Designing a small protein binder for a DUF1273 family protein

The target is a DUF1273 family protein from Oscillospiraceae bacterium.

Target sequence: MISKKEVPGVKICCFTGHRTIAPTTRTYLVALLNKTLEDLIADGFTEFRTGGARGFDTLAALSVLALRQKHPHVRLCLYLPCRDQTKDWPLGDHVIFENILKQADEVHYLFPTYEKGCMHARNRALVDGSDLCIAYLTENRGGTLYTCSYALKQGVALLNLYDKLS

Starting binder: QKKETEAERLRSYAEAMLLILEVIAQPAKGKIVPEKDVEELRKAAAEGLEKAQKMFDKLKKKYMQ

The predicted pose of the binder on its target:
Amino acid sequence: MISKKEVPGVKICCFTGHRTIAPTTRTYLVALLNKTLEDLIADGFTEFRTGGARGFDTLAALSVLALRQKHPHVRLCLYLPCRDQTKDWPLGDHVIFENILKQADEVHYLFPTYEKGCMHARNRALVDGSDLCIAYLTENRGGTLYTCSYALKQGVALLNLYDKLS
Amino acid sequence: QKKETEAERLRSYAEAMLLILEVIAQPAKGKIVPEKDVEELRKAAAEGLEKAQKMFDKLKKKYMQ
Repeated sequence: MISKKEVPGVKICCFTGHRTIAPTTRTYLVALLNKTLEDLIADGFTEFRTGGARGFDTLAALSVLALRQKHPHVRLCLYLPCRDQTKDWPLGDHVIFENILKQADEVHYLFPTYEKGCMHARNRALVDGSDLCIAYLTENRGGTLYTCSYALKQGVALLNLYDKLS
Repeated sequence: QKKETEAERLRSYAEAMLLILEVIAQPAKGKIVPEKDVEELRKAAAEGLEKAQKMFDKLKKKYMQ
């Protein structure tokens, strides 16, 4: 049986997680994320996919970009549900998103504007073809659970960072 | 979702910049942003977005060596 991980020349990691991260947890999660990414880069991972959401997606994207300074071959690829997802976001959230968007190596828009089901479609596109899904899943519900369940169904390896913090 | 006040805009801008710095510090320092740097960025942001940006650029250069 041939694993998706045997695709030559590119090892791909995607991210999924909650949109709200408790301030008391954030520092530890950022540190763990940095260590996890260093290990993956050393193991030959070169493409990292995020969904452009607030919360965990943002932490993951910023961490990849920070490590790209030390590892120039690392690529950040954004999978966005639509072009206008940030229009009602607070200034700080918009600024962070634009900072990430400006630096991404690839940007994929699933739809031009919001449509029913666009978040799930984006989540499936993130996972399809990935060798590893890194999650921050603290509750067995919501969009993060959907993406984790989809990854498992597709035979994509899953690592939930919540398990390492608790 | 309610519109932000100017004070809320400045505060959210400062917090965004601090988040970016926090993540940048991990590869270079392996540590959180020092509280003094947090205070300086928040003070600058209280005076306006331009001063916040200038302080952020200064601190970013410190961590991106």

All structures and changes in binding described here are computed, not measured.

1. Problem: What do Ala16Gly, Ile20Leu and Glu22Met do together in the binder's first helix? Solution: Predicted binding is greatly reduced relative to the template, the best design so far, which stays unchanged. In the template, Ala16 rests on target Gly92 and Ile96, Ile20 meets target Leu62, and Glu22 forms a salt bridge with target Arg26 and a hydrogen bond with Thr27. The variant has no reliable placement, and no single replacement can be blamed.

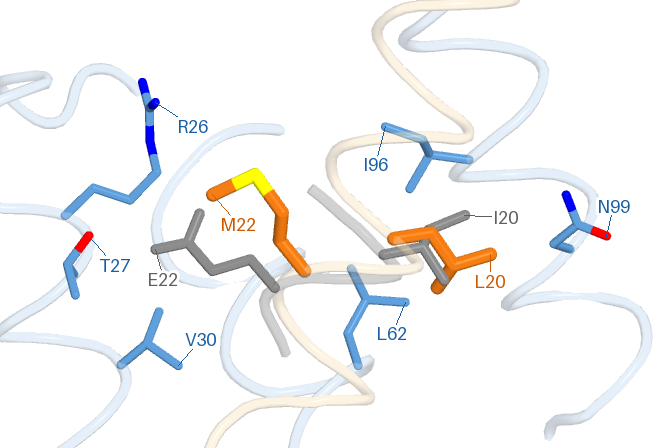
Ile20Leu and Glu22Met near target Arg26, Thr27 and Leu62, with old side chains gray, new ones orange and target residues blue. The close-ups each come from a single predicted structure, whose polar contacts are dashed; the text counts only contacts that most of the models share.

2. Problem: How does Ala28Ile, also in the first helix, affect binding? Solution: It is expected to hurt badly, and is dropped. Binder Ala28 has no consistent contact with the target, so lost contacts cannot explain why the variant's position becomes uncertain. The larger, branched side chain may disturb the binder's own fold.

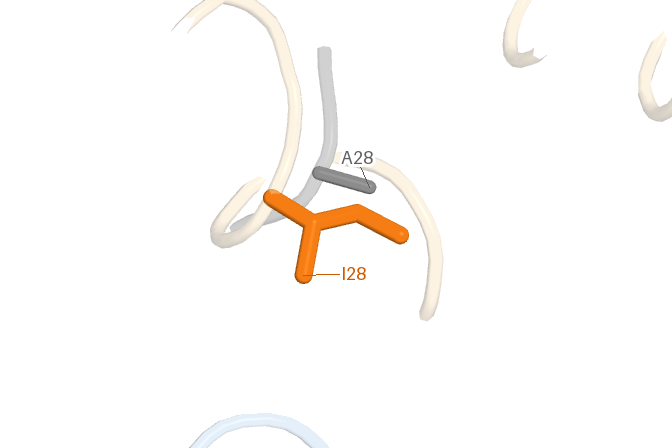
Ala28Ile, with no target residue near enough to draw.

3. Problem: What follows from Ile20Val, Glu22Gln and Pro27Leu? Solution: The trio is predicted to diminish binding, so the template stays. Valine shortens the side chain facing target Leu62, glutamine removes the charge paired with target Arg26, and leucine replaces the ring lying against target Leu67. With no dependable model of the complex, their effects cannot be separated.

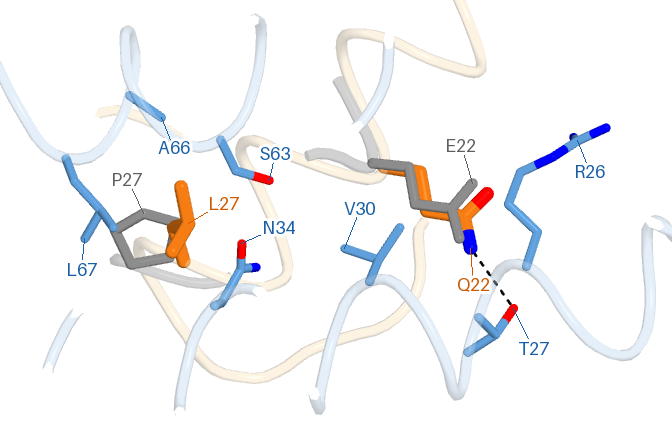
Pro27Leu and Glu22Gln with target Arg26, Thr27, Ala66 and Leu67.

4. Problem: How do Arg9Lys, Ile20Asn and Gln26His fare? Solution: Predicted binding falls sharply, and the set is discarded. In the template, Arg9 touches target Leu91, Ile20 touches Leu62, and Gln26 lies across Val30, Ala31 and Asn34. The variant cannot be placed with confidence. A polar asparagine facing leucine is a plausible cost, but it is not tested alone.

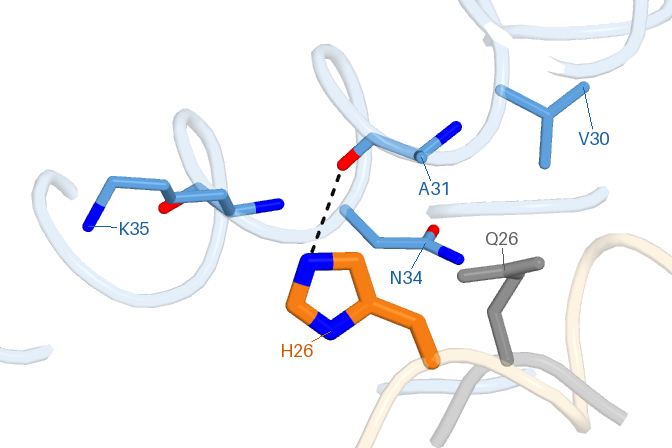
Gln26His beside target Val30, Ala31, Asn34 and Lys35.

5. Problem: What about Ala16Gly, Glu22Ser and Val23Ile? Solution: Predicted binding is about the same, and the template is retained. Gly16 only grazes the target, and Ser22 gives up the bonds to target Arg26 and Thr27. Ile23 keeps target Val30 and Leu62 while trading Ser63 for Leu59. The salt bridge seems dispensable, at least in this combination.

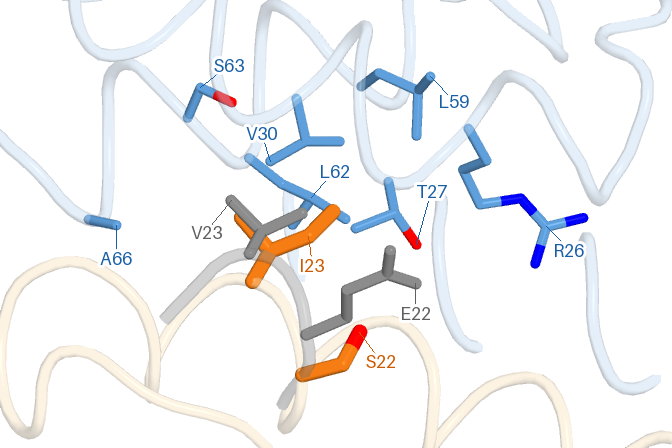
Val23Ile and Glu22Ser with target Arg26, Thr27, Val30, Leu59 and Leu62.

6. Problem: What is the effect of Arg9Asn, early in the first helix? Solution: It is expected to hurt and is not kept. Asn9 still touches target Leu91, but binder Glu4 loses its contact with target Pro90 and its hydrogen bond to the Leu91 backbone. Arginine's long carbon stem may cover leucine better, and asparagine is generally less suited to helices.

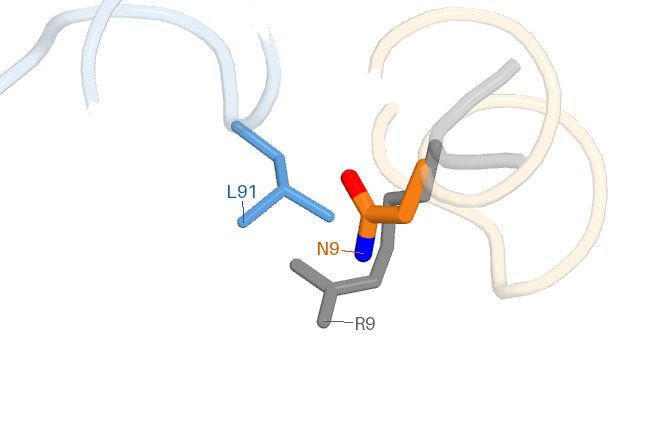
Arg9Asn next to target Leu91.

7. Problem: What does Gln1Thr do at the binder's N-terminus? Solution: It leaves predicted binding essentially unchanged, so Gln1 stays. The glutamine merely brushes target Asp88, and threonine makes no lasting contact. Binder Ile32 also leaves target Thr27, at no apparent cost.

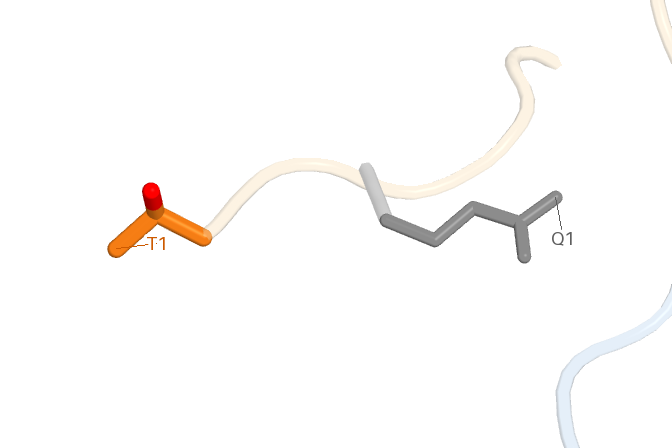
Gln1Thr, with the old binder overlaid on the new pose and no target residue close enough to show.

8. Problem: How does Ser12Pro play out in the first helix? Solution: Predicted binding is reduced, and the replacement is set aside. Ser12 hydrogen-bonds to the backbone of target Gly92, which Pro12 hardly reaches. Binder Glu4 and Arg9 also let go of target Leu91. Proline lacks a backbone NH and may distort this stretch of helix.

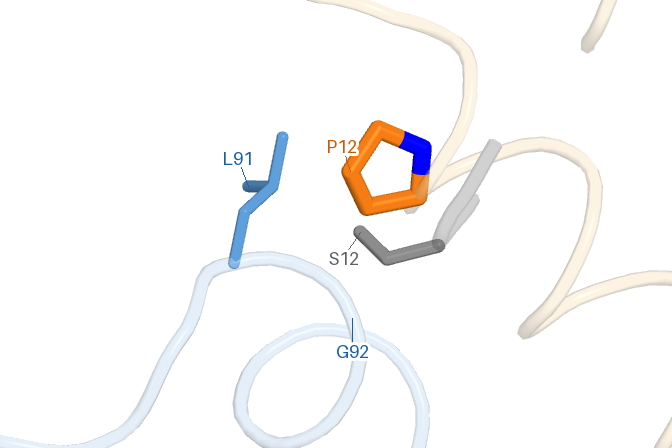
Ser12Pro with target Leu91 and Gly92.

9. Problem: What happens with Pro27Glu, late in the first helix? Solution: It is predicted to diminish binding severely and is rejected. Pro27 sits against target Leu67, whereas the glutamate variant finds no convincing arrangement on the target. Burying a charge against this hydrophobic surface is probably costly.

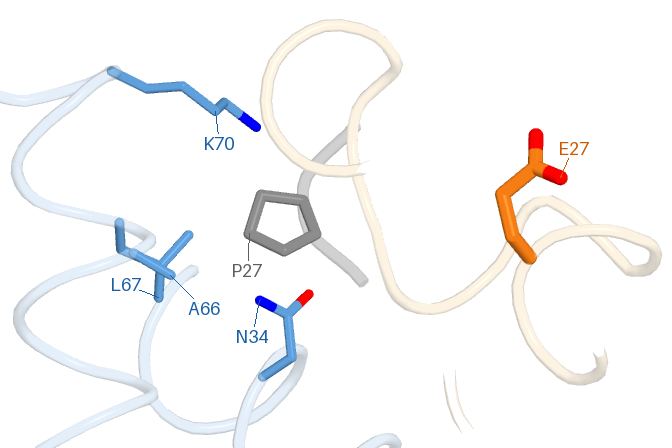
Pro27Glu overlaid on the earlier design's pose, with target Asn34, Ala66, Leu67 and Lys70.

10. Problem: How does Ser12Thr compare with the template? Solution: Predicted binding hardly moves, so serine remains. Thr12 rests on target Leu91 instead of bonding to Gly92, and binder Glu4 again loses its contacts. Neither loss need be costly, then, which suggests that proline's trouble at position 12 comes from its backbone.

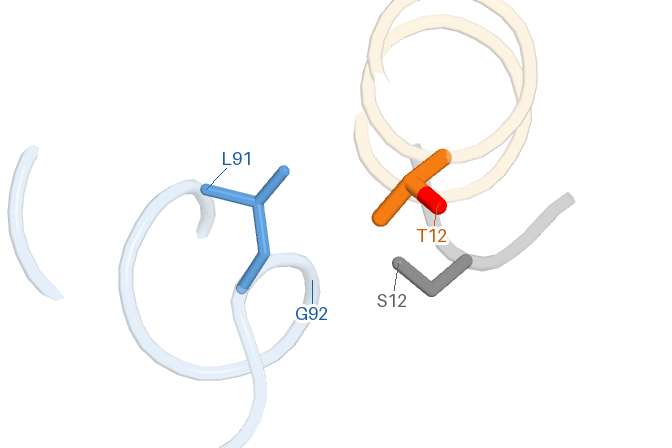
Ser12Thr with target Leu91 and Gly92.

11. Problem: What comes of Gln26Tyr? Solution: It is expected neither to help nor to hurt, and is not adopted. Tyr26 covers the same target residues as glutamine, namely Val30, Ala31 and Asn34, while binder Val23 loses touch with Val30. There appears to be room for a ring, but no net reward.

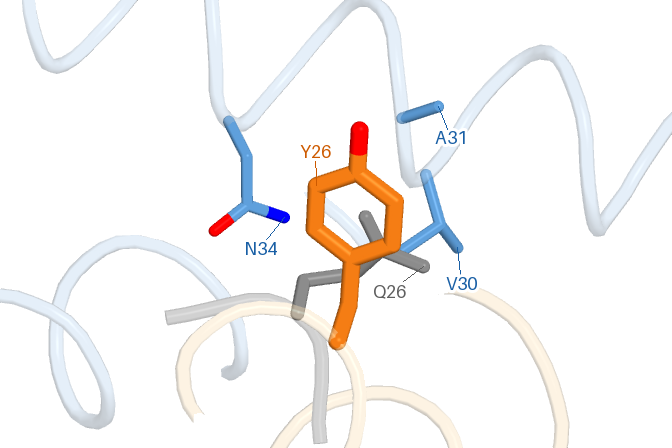
Gln26Tyr with target Val30, Ala31 and Asn34.

12. Problem: What does Pro27Val do? Solution: It is predicted to boost binding greatly, and the variant becomes the template. Where proline meets only target Leu67, valine also reaches Asn34 and Ala66. A compact hydrophobic side chain probably fits this patch well, and restoring the backbone NH may steady the helix. Leucine also removes the proline, but its two companion replacements in trial 3 prevent a clean comparison.

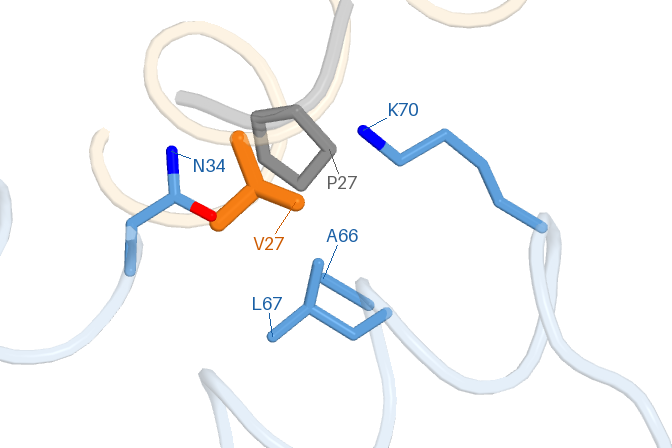
Pro27Val with target Asn34, Ala66, Leu67 and Lys70.

13. Problem: How does Met64Thr, in the binder's third helix, fare? Solution: Predicted binding is effectively unchanged, and the template keeps Met64. Methionine leans on target Gln69, while the shorter threonine makes only glancing contact. This interaction seems to contribute little.

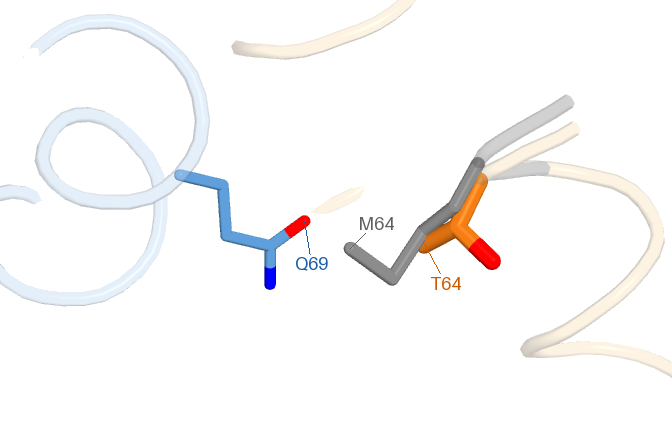
Met64Thr beside target Gln69.

14. Problem: What results from Ala16Trp, Val23Ala and Val27Trp? Solution: Together they are expected to hurt a great deal, and none is kept. In the template, Ala16 fits against target Gly92 and Ile96, Val23 against Leu62 and Ser63, and Val27 against Asn34, Ala66 and Leu67. No trustworthy complex emerges for the variant. The tryptophans may crowd their sites and alanine may leave a gap, though their shares are unknown.

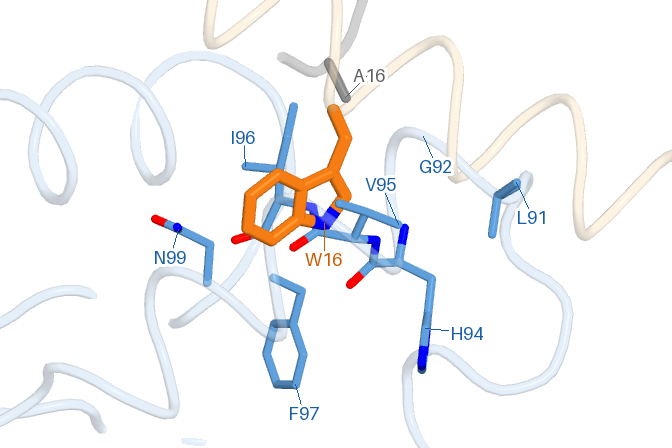
Ala16Trp overlaid on the earlier design's pose, with target Leu91, Gly92, Val95 and Ile96.

15. Problem: What does Tyr13Ile change in the first helix? Solution: Predicted binding is improved, making this the new template. Tyr13 touches target Leu91 and Val95, but isoleucine keeps only Leu91. Binder Glu4 and Ser12 lose their hydrogen bonds to the target, while Val27 gains target Ser63. The contacts do not readily explain the gain, although a smaller side chain may let the helix settle differently.

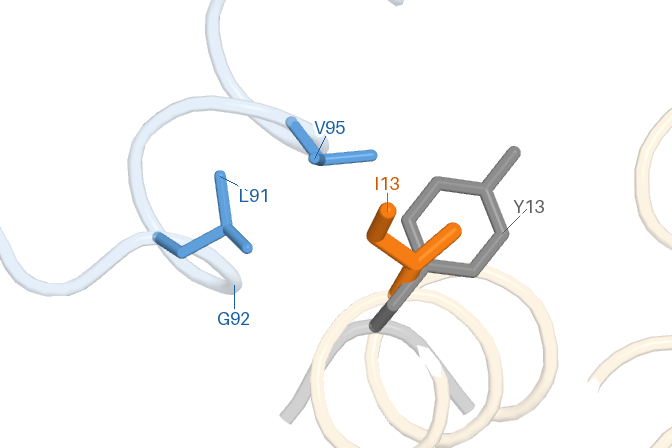
Tyr13Ile with target Leu91, Gly92 and Val95.

16. Problem: What is the outcome of Val23Trp? Solution: Predicted binding drops steeply, so valine stays. In the current template Val23 nestles against target Val30 and Leu62, and with tryptophan the binder has no well-defined position. Since isoleucine is tolerated here in trial 5, the likely obstacle is the bulk of the double ring.

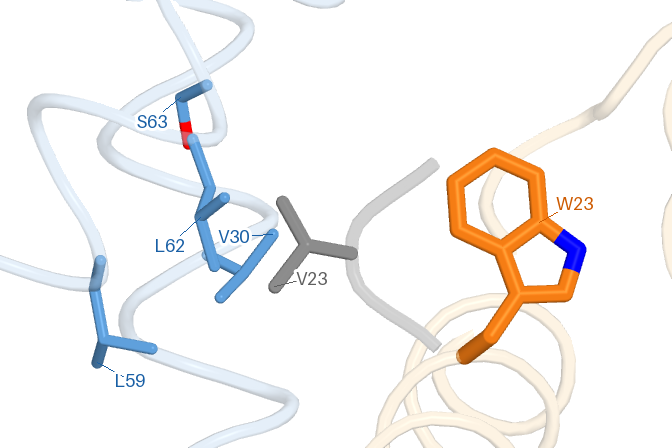
Val23Trp overlaid on the earlier design's pose, with target Val30, Leu59, Leu62 and Ser63.

17. Problem: How do Glu22Ser, Gln26Met and Met64Glu act together? Solution: They are expected to help, and all three are carried forward. Ser22 gives up the salt bridge to target Arg26. Gln26, which in this template bonds to the backbone of target Thr27 and touches Val30, gives way to a methionine lying on Val30 and Ala31. Glu64 still meets target Gln69, and binder Val23 regains target Ser63. Methionine may suit its nonpolar neighbors, but the credit belongs to the set.

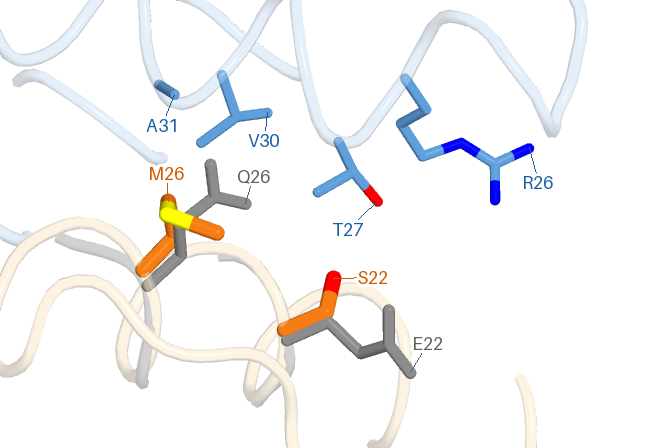
Gln26Met and Glu22Ser with target Arg26, Thr27, Val30 and Ala31.

The best design carries Tyr13Ile, Glu22Ser, Gln26Met, Pro27Val and Met64Glu. It has a confidently modelled interface and is predicted to bind far better than the starting binder.

Final binder: QKKETEAERLRSIAEAMLLILSVIAMVAKGKIVPEKDVEELRKAAAEGLEKAQKMFDKLKKKYEQ

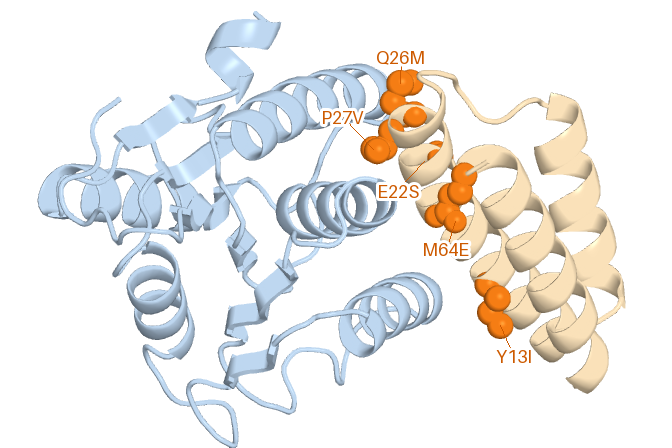
The final complex, with the target pale blue, the binder pale orange and side chains that differ from the start as orange spheres.

For this target, the predictions favor a largely hydrophobic stripe along the binder's first helix. At one end, Arg9 and Ile13 cover target Leu91, and the small Ala16 fits against target Gly92, Val95 and Ile96. In the middle, binder Leu19 meets target Arg26 and Ile96, Ile20 meets Leu62, Ile96 and Asn99, and Val23 meets Val30, Leu62 and Ser63. Every variant that replaces Ile20 fares worse, though each has other changes too.

At the other end, position 27 gives the largest predicted gain, with a compact valine against target Asn34, Ser63, Ala66 and Leu67. Position 26 is more accommodating, accepting glutamine, tyrosine or methionine over target Val30 and Ala31. The salt bridge from position 22 and the hydrogen bonds from positions 4 and 12 appear optional, and position 64 seems undemanding.

The predictions disfavor glutamate at 27, tryptophan at 23, proline at 12, asparagine at 9 and isoleucine at 28. Tryptophan at 16 or 27 is also suspect, although it is tested only in combination.